Researcher: The nanobody covers a patch of helices and adjoining loops on its target, an HTH gntR-type domain-containing protein.

The target sequence is: METGTAGLAPFERIAETVRRAIARGDLKPGDQLPTNRQFAAQHGVSVSTGVKALSLLQEAGWLVSRASIGVFVADSPPADDVPVTLGGLRQQVADLTAVVDKLQQRLTALETASTTRTAE

The starting binder is: QVQLVESGGGLVQAGGSLRLSCAASGSGIRINQMGWYRQAPGKQRDFLAVIKSGGGTDYADSVKGRFTISRDNAKNTAYLQMNSLKVEDTAVYYCAATTERNPLKLYWGQGTQVTVSS

Modeller: Structures and outcomes here are computed rather than measured, with each change in binding reflecting how a model judges that variant's predicted interface. Numbering runs sequentially along each chain, not by an antibody scheme.

Researcher: The first trial is Lys52Leu in the binder's CDR2, where lysine only grazes target Ala41. Does it help, hurt or do neither?

Modeller: It is predicted to hurt. Leucine also just grazes Ala41. Binder Gln33 gains a hydrogen bond to target Gln42 while binder Thr98 loses its packing with target Pro34, leaving no clear explanation.

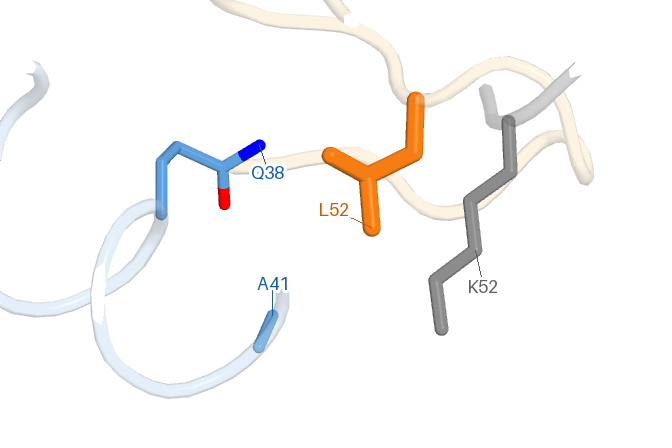
Lys52Leu near target Gln38 and Ala41, with the old side chain gray, the new one orange and target residues blue. Throughout, dashed lines are the polar contacts of just the one model drawn; only those that persist from model to model count as bonds in the text.

Researcher: In CDR3, Pro103's backbone hydrogen-bonds to target Gln42. How would a binder carrying Pro103Leu fare?

Modeller: Likely far worse than the start. No reliable binding pose emerges. Proline's rigidity may hold the loop in shape.

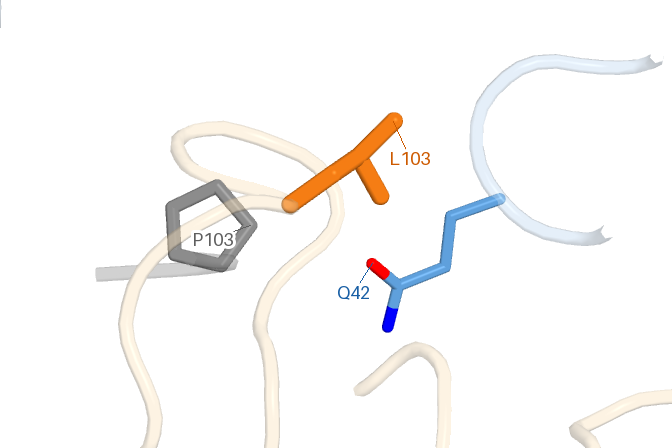
Pro103Leu beside target Gln42.

Researcher: In CDR1, Gln33 hydrogen-bonds to the backbone of target Gln38. Where does Gln33Thr land?

Modeller: Far above the start in the predictions, becoming the running best. Threonine hydrogen-bonds to and nestles against target Gln38 and Gln42. New hydrogen bonds also join the backbones of binder Tyr59 and Ala96 to target Arg37 and Gln38, respectively, and binder Thr98 to target Gln42. The shorter side chain probably lets the surfaces settle closer.

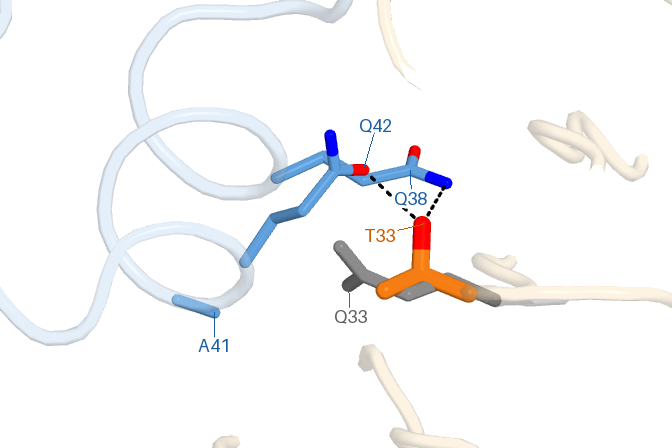
Gln33Thr with target Gln38, Ala41 and Gln42.

Researcher: Binder Tyr59 has that backbone bond to target Arg37, and Leu104 in CDR3 rests against target Val18 and Leu27. Is Tyr59Ile+Leu104Tyr better, worse or a tie?

Modeller: Better, as modelled, so both swaps join Gln33Thr in the running best. Ile59 hardly reaches Arg37, but Tyr104 contacts target Thr17, Val18, Leu27, Phe39 and His43, hydrogen-bonding to the histidine. Filling this largely hydrophobic pocket plausibly helps, though the trial cannot separate the swaps.

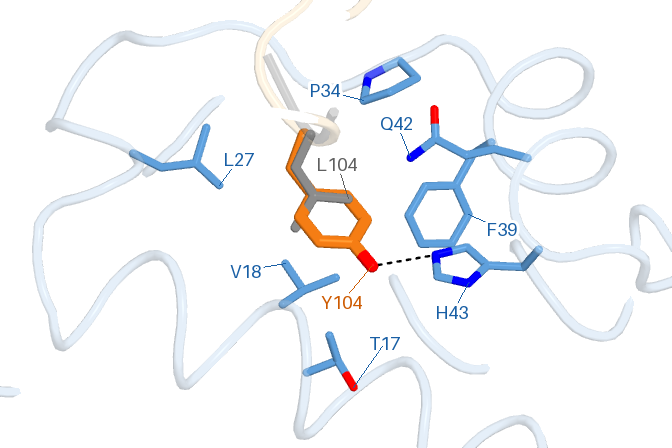
Leu104Tyr among target Thr17, Val18, Leu27, Phe39 and His43.

Researcher: Thr33Gln+Tyr104Leu reverts the threonine against target Gln38 and Gln42 and the tyrosine in the pocket. How do you rate it?

Modeller: It is expected to hurt badly. Leu104 misses target Thr17 and His43, Gln33 misses target Gln42, and binder Ala96 and Thr98 lose their hydrogen bonds. Either reversion could contribute.

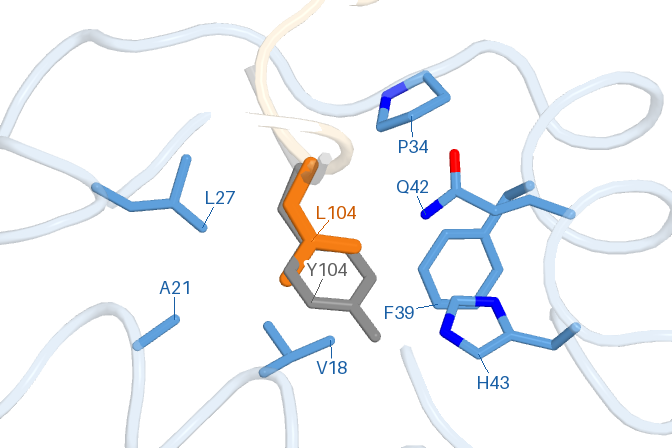
Tyr104Leu among target Val18, Leu27, Phe39 and His43.

Researcher: Ile59 in CDR2 only brushes target Arg37. Were the binder to carry Ile59Leu, how would it fare?

Modeller: Likely on par with the running best, which stays. Leucine is equally peripheral, so its different branching probably matters little.

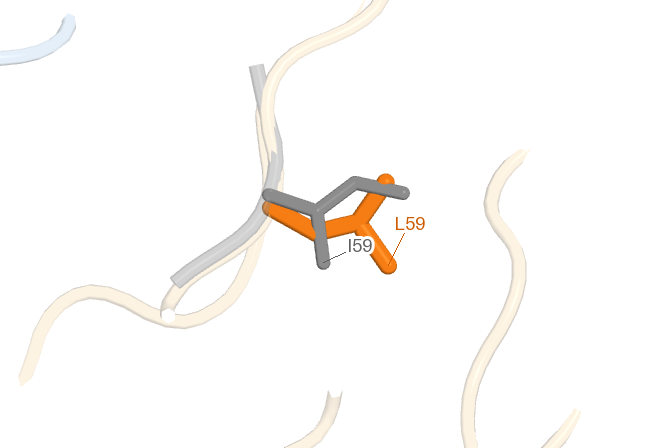
Ile59Leu, with no target residue close enough to draw.

Researcher: Binder Tyr104 fills the pocket and hydrogen-bonds to target His43. Where does Tyr104Trp land relative to the running best?

Modeller: Below it, by prediction. Tryptophan keeps the packing and adds target Ala21, but lacks the hydrogen bond. Extra bulk apparently cannot replace tyrosine's fit and hydroxyl.

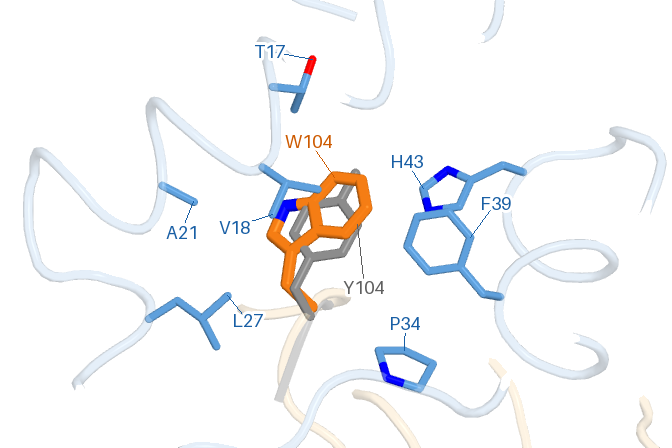
Tyr104Trp among target Val18, Ala21, Leu27, Phe39 and His43.

Researcher: Ile59Thr puts a polar residue where the binder skims target Arg37. Better, worse or tie?

Modeller: A computed tie, so isoleucine stays. Threonine makes just as little contact, suggesting that this position need not be hydrophobic.

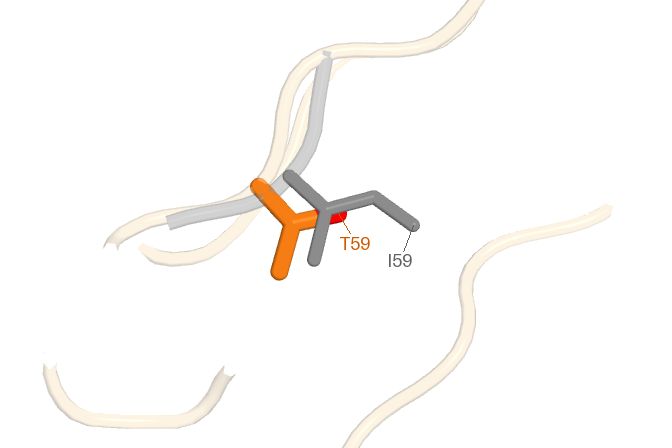
Ile59Thr, with no target residue near enough to show.

Researcher: Lys105 in CDR3 lies against target Asp31 and forms a salt bridge with it. Is Lys105Gln helpful, harmful or neutral?

Modeller: Very harmful, according to the model, which cannot place this binder with confidence. Uncharged glutamine cannot form the salt bridge, a likely cause.

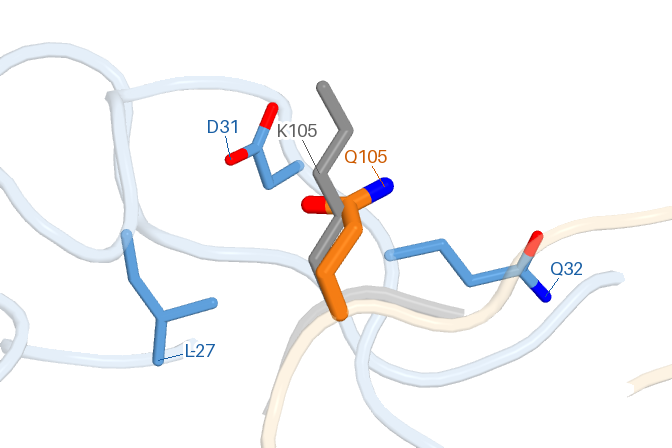
Lys105Gln near target Leu27, Asp31 and Gln32.

Researcher: Asp58 in CDR2 forms a salt bridge with target Arg37, while binder Tyr104 bonds to target His43. How would Asp58Gln+Tyr104Phe fare?

Modeller: Likely far worse than the running best. Gln58 scarcely meets target Arg37 and Ala41, and Phe104 fills the pocket without the hydrogen bond. Both lost polar links may matter, in unknown shares.

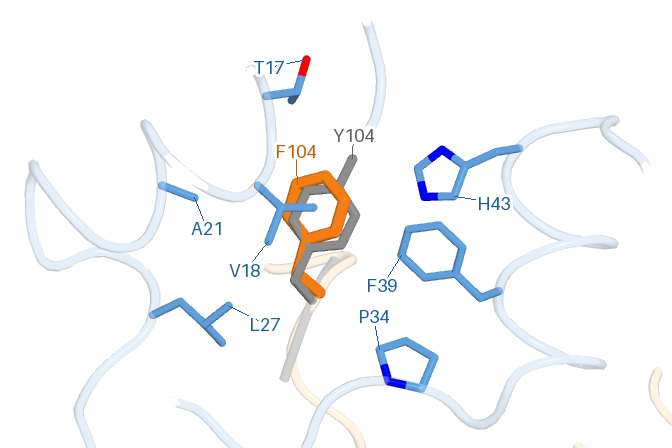
Tyr104Phe among target Val18, Ala21, Leu27, Phe39 and His43.

Researcher: Thr98 in CDR3 sits against target Pro34 and hydrogen-bonds to target Gln42. Where does Thr98Ile land?

Modeller: Its predicted place is far below the running best. Isoleucine contacts target Pro34 and Gln38 but has no hydroxyl for Gln42, which also loses its hydrogen bond with binder Asn32 and its packing with binder Thr33. The swap seems to unravel a polar network.

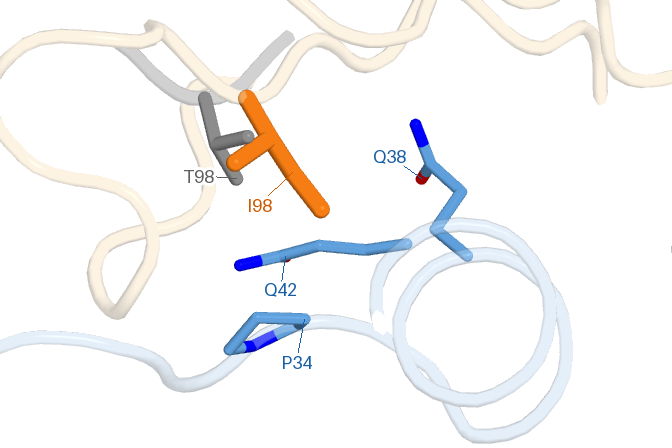
Thr98Ile with target Pro34, Gln38 and Gln42.

Researcher: Binder Ile59 grazes target Arg37, and Asn102 in CDR3 hydrogen-bonds to the backbone of target Asp26. Tag Ile59Leu+Asn102Tyr as better, worse or tie.

Modeller: A predicted tie, and neither swap is kept. Leu59 remains marginal, and Tyr102 leans against Asp26, perhaps offsetting the lost hydrogen bond.

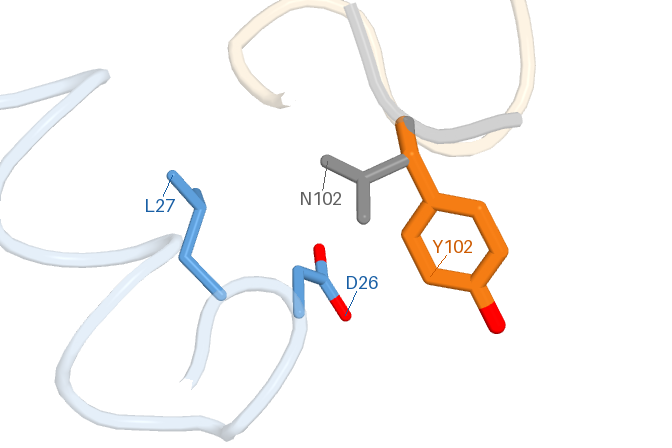
Asn102Tyr beside target Asp26 and Leu27.

Researcher: Met34 in CDR1 makes only glancing contact with target Gln38. How do you rate Met34Thr?

Modeller: Neutral in the model, so methionine stays. Threonine is similarly remote, which probably explains the tolerance, although binder Val50 gains contact with target Ala41.

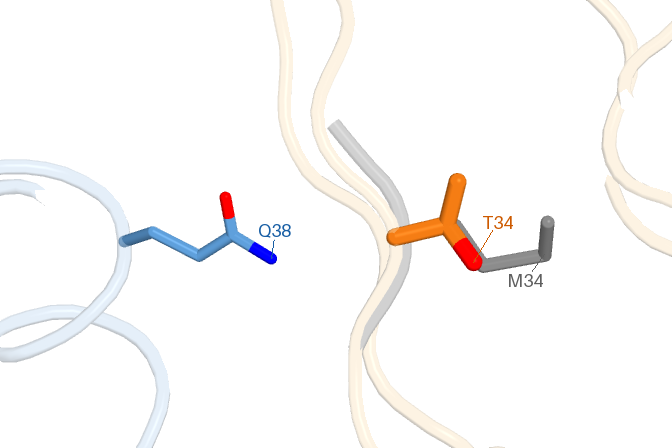
Met34Thr near target Gln38.

Researcher: Were the binder to carry Tyr104Ile, replacing the ring that spans the pocket from target Val18 to His43, how would it fare?

Modeller: Likely far worse than the running best. The prediction finds no dependable pose. Isoleucine is hydrophobic but presumably too short and differently shaped, and it lacks the hydroxyl.

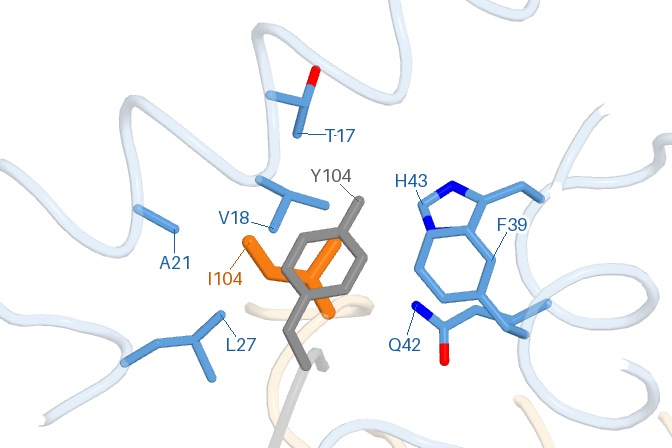
Tyr104Ile among target Thr17, Val18, Leu27, Phe39 and His43.

Researcher: In CDR1, Asn32 touches and hydrogen-bonds to target Gln42, while Gly35 hardly meets target Gln38. Where does Asn32Lys+Gly35Pro land?

Modeller: Far below the running best, as computed, with its placement uncertain. Lysine might disrupt the Gln42 network, or proline might distort the backbone, but their effects cannot be separated.

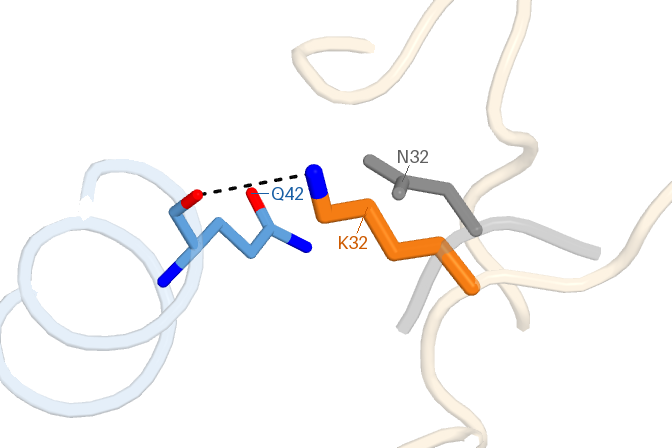
Asn32Lys beside target Gln42.

Researcher: Tyr104Gly removes the binder's side chain from the pocket beside target His43. Better, worse or tie?

Modeller: Much worse in the prediction. Glycine only skims the target, and binder Asn32 and Pro103 lose their hydrogen bonds to target Gln42. An empty pocket and a looser loop are plausible causes.

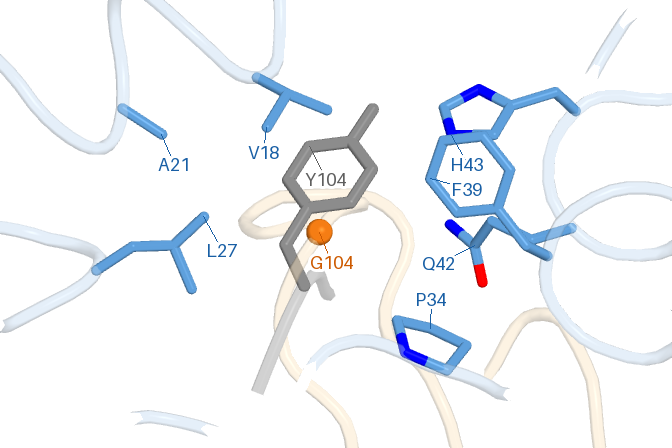
Tyr104Gly among target Val18, Leu27, Phe39, Gln42 and His43.

Researcher: Val50 in CDR2 presses against target Gln38. Does Val50Asn help, hurt or do neither?

Modeller: It is predicted to hurt greatly, leaving no trustworthy pose. Although Gln38 is polar, it may need valine's compact nonpolar surface to lie against.

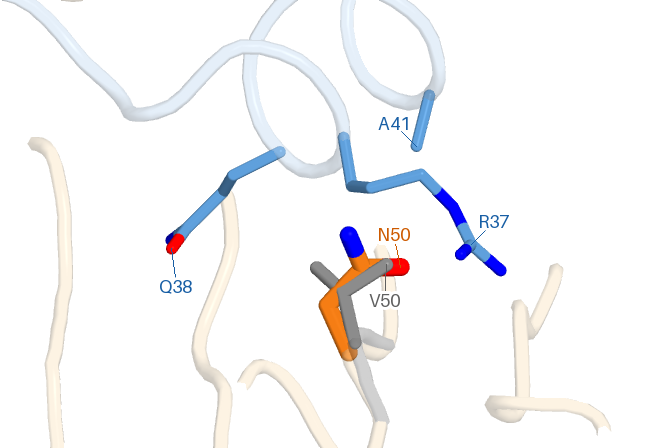
Val50Asn, laid onto the earlier design's pose, near target Arg37, Gln38 and Ala41.

Researcher: Which design is best overall?

Modeller: Gln33Thr+Tyr59Ile+Leu104Tyr, which has a confidently modelled interface and is predicted to be far better than the start.

Its sequence is: QVQLVESGGGLVQAGGSLRLSCAASGSGIRINTMGWYRQAPGKQRDFLAVIKSGGGTDIADSVKGRFTISRDNAKNTAYLQMNSLKVEDTAVYYCAATTERNPYKLYWGQGTQVTVSS

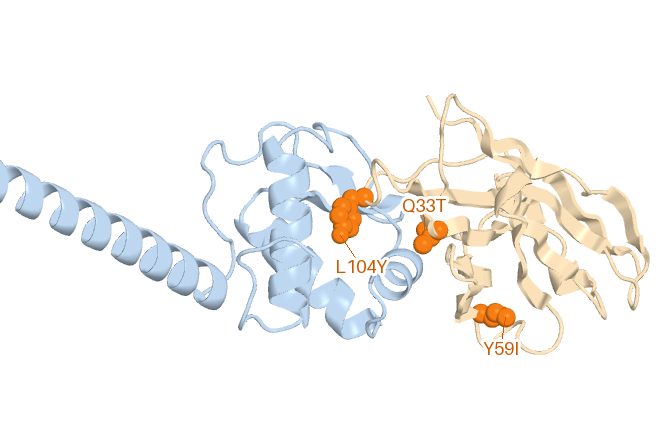
The final complex, with the target pale blue, the binder pale orange and side chains that differ from the start as orange spheres.

Researcher: What does this target want from a binder?

Modeller: The predictions favor an aromatic ring at binder position 104, preferably tyrosine, which fills the hydrophobic pocket and hydrogen-bonds to target His43. Around target Gln38 and Gln42, they favor small polar side chains, the binder's Thr33 and Thr98, supported by nonpolar Val50 and rigid Pro103. They also favor a positive charge at binder 105, facing target Asp31. Binder Asp58, opposite target Arg37, and binder Asn32 and Gly35 look worth keeping, though that evidence comes only from paired swaps.

Binder positions 34, 59 and 102 tolerate the alternatives tried. The predictions argue against shrinking or enlarging binder Tyr104, restoring glutamine at 33, neutralizing 105, placing leucine at 52 or 103, and making 98 hydrophobic or 50 polar.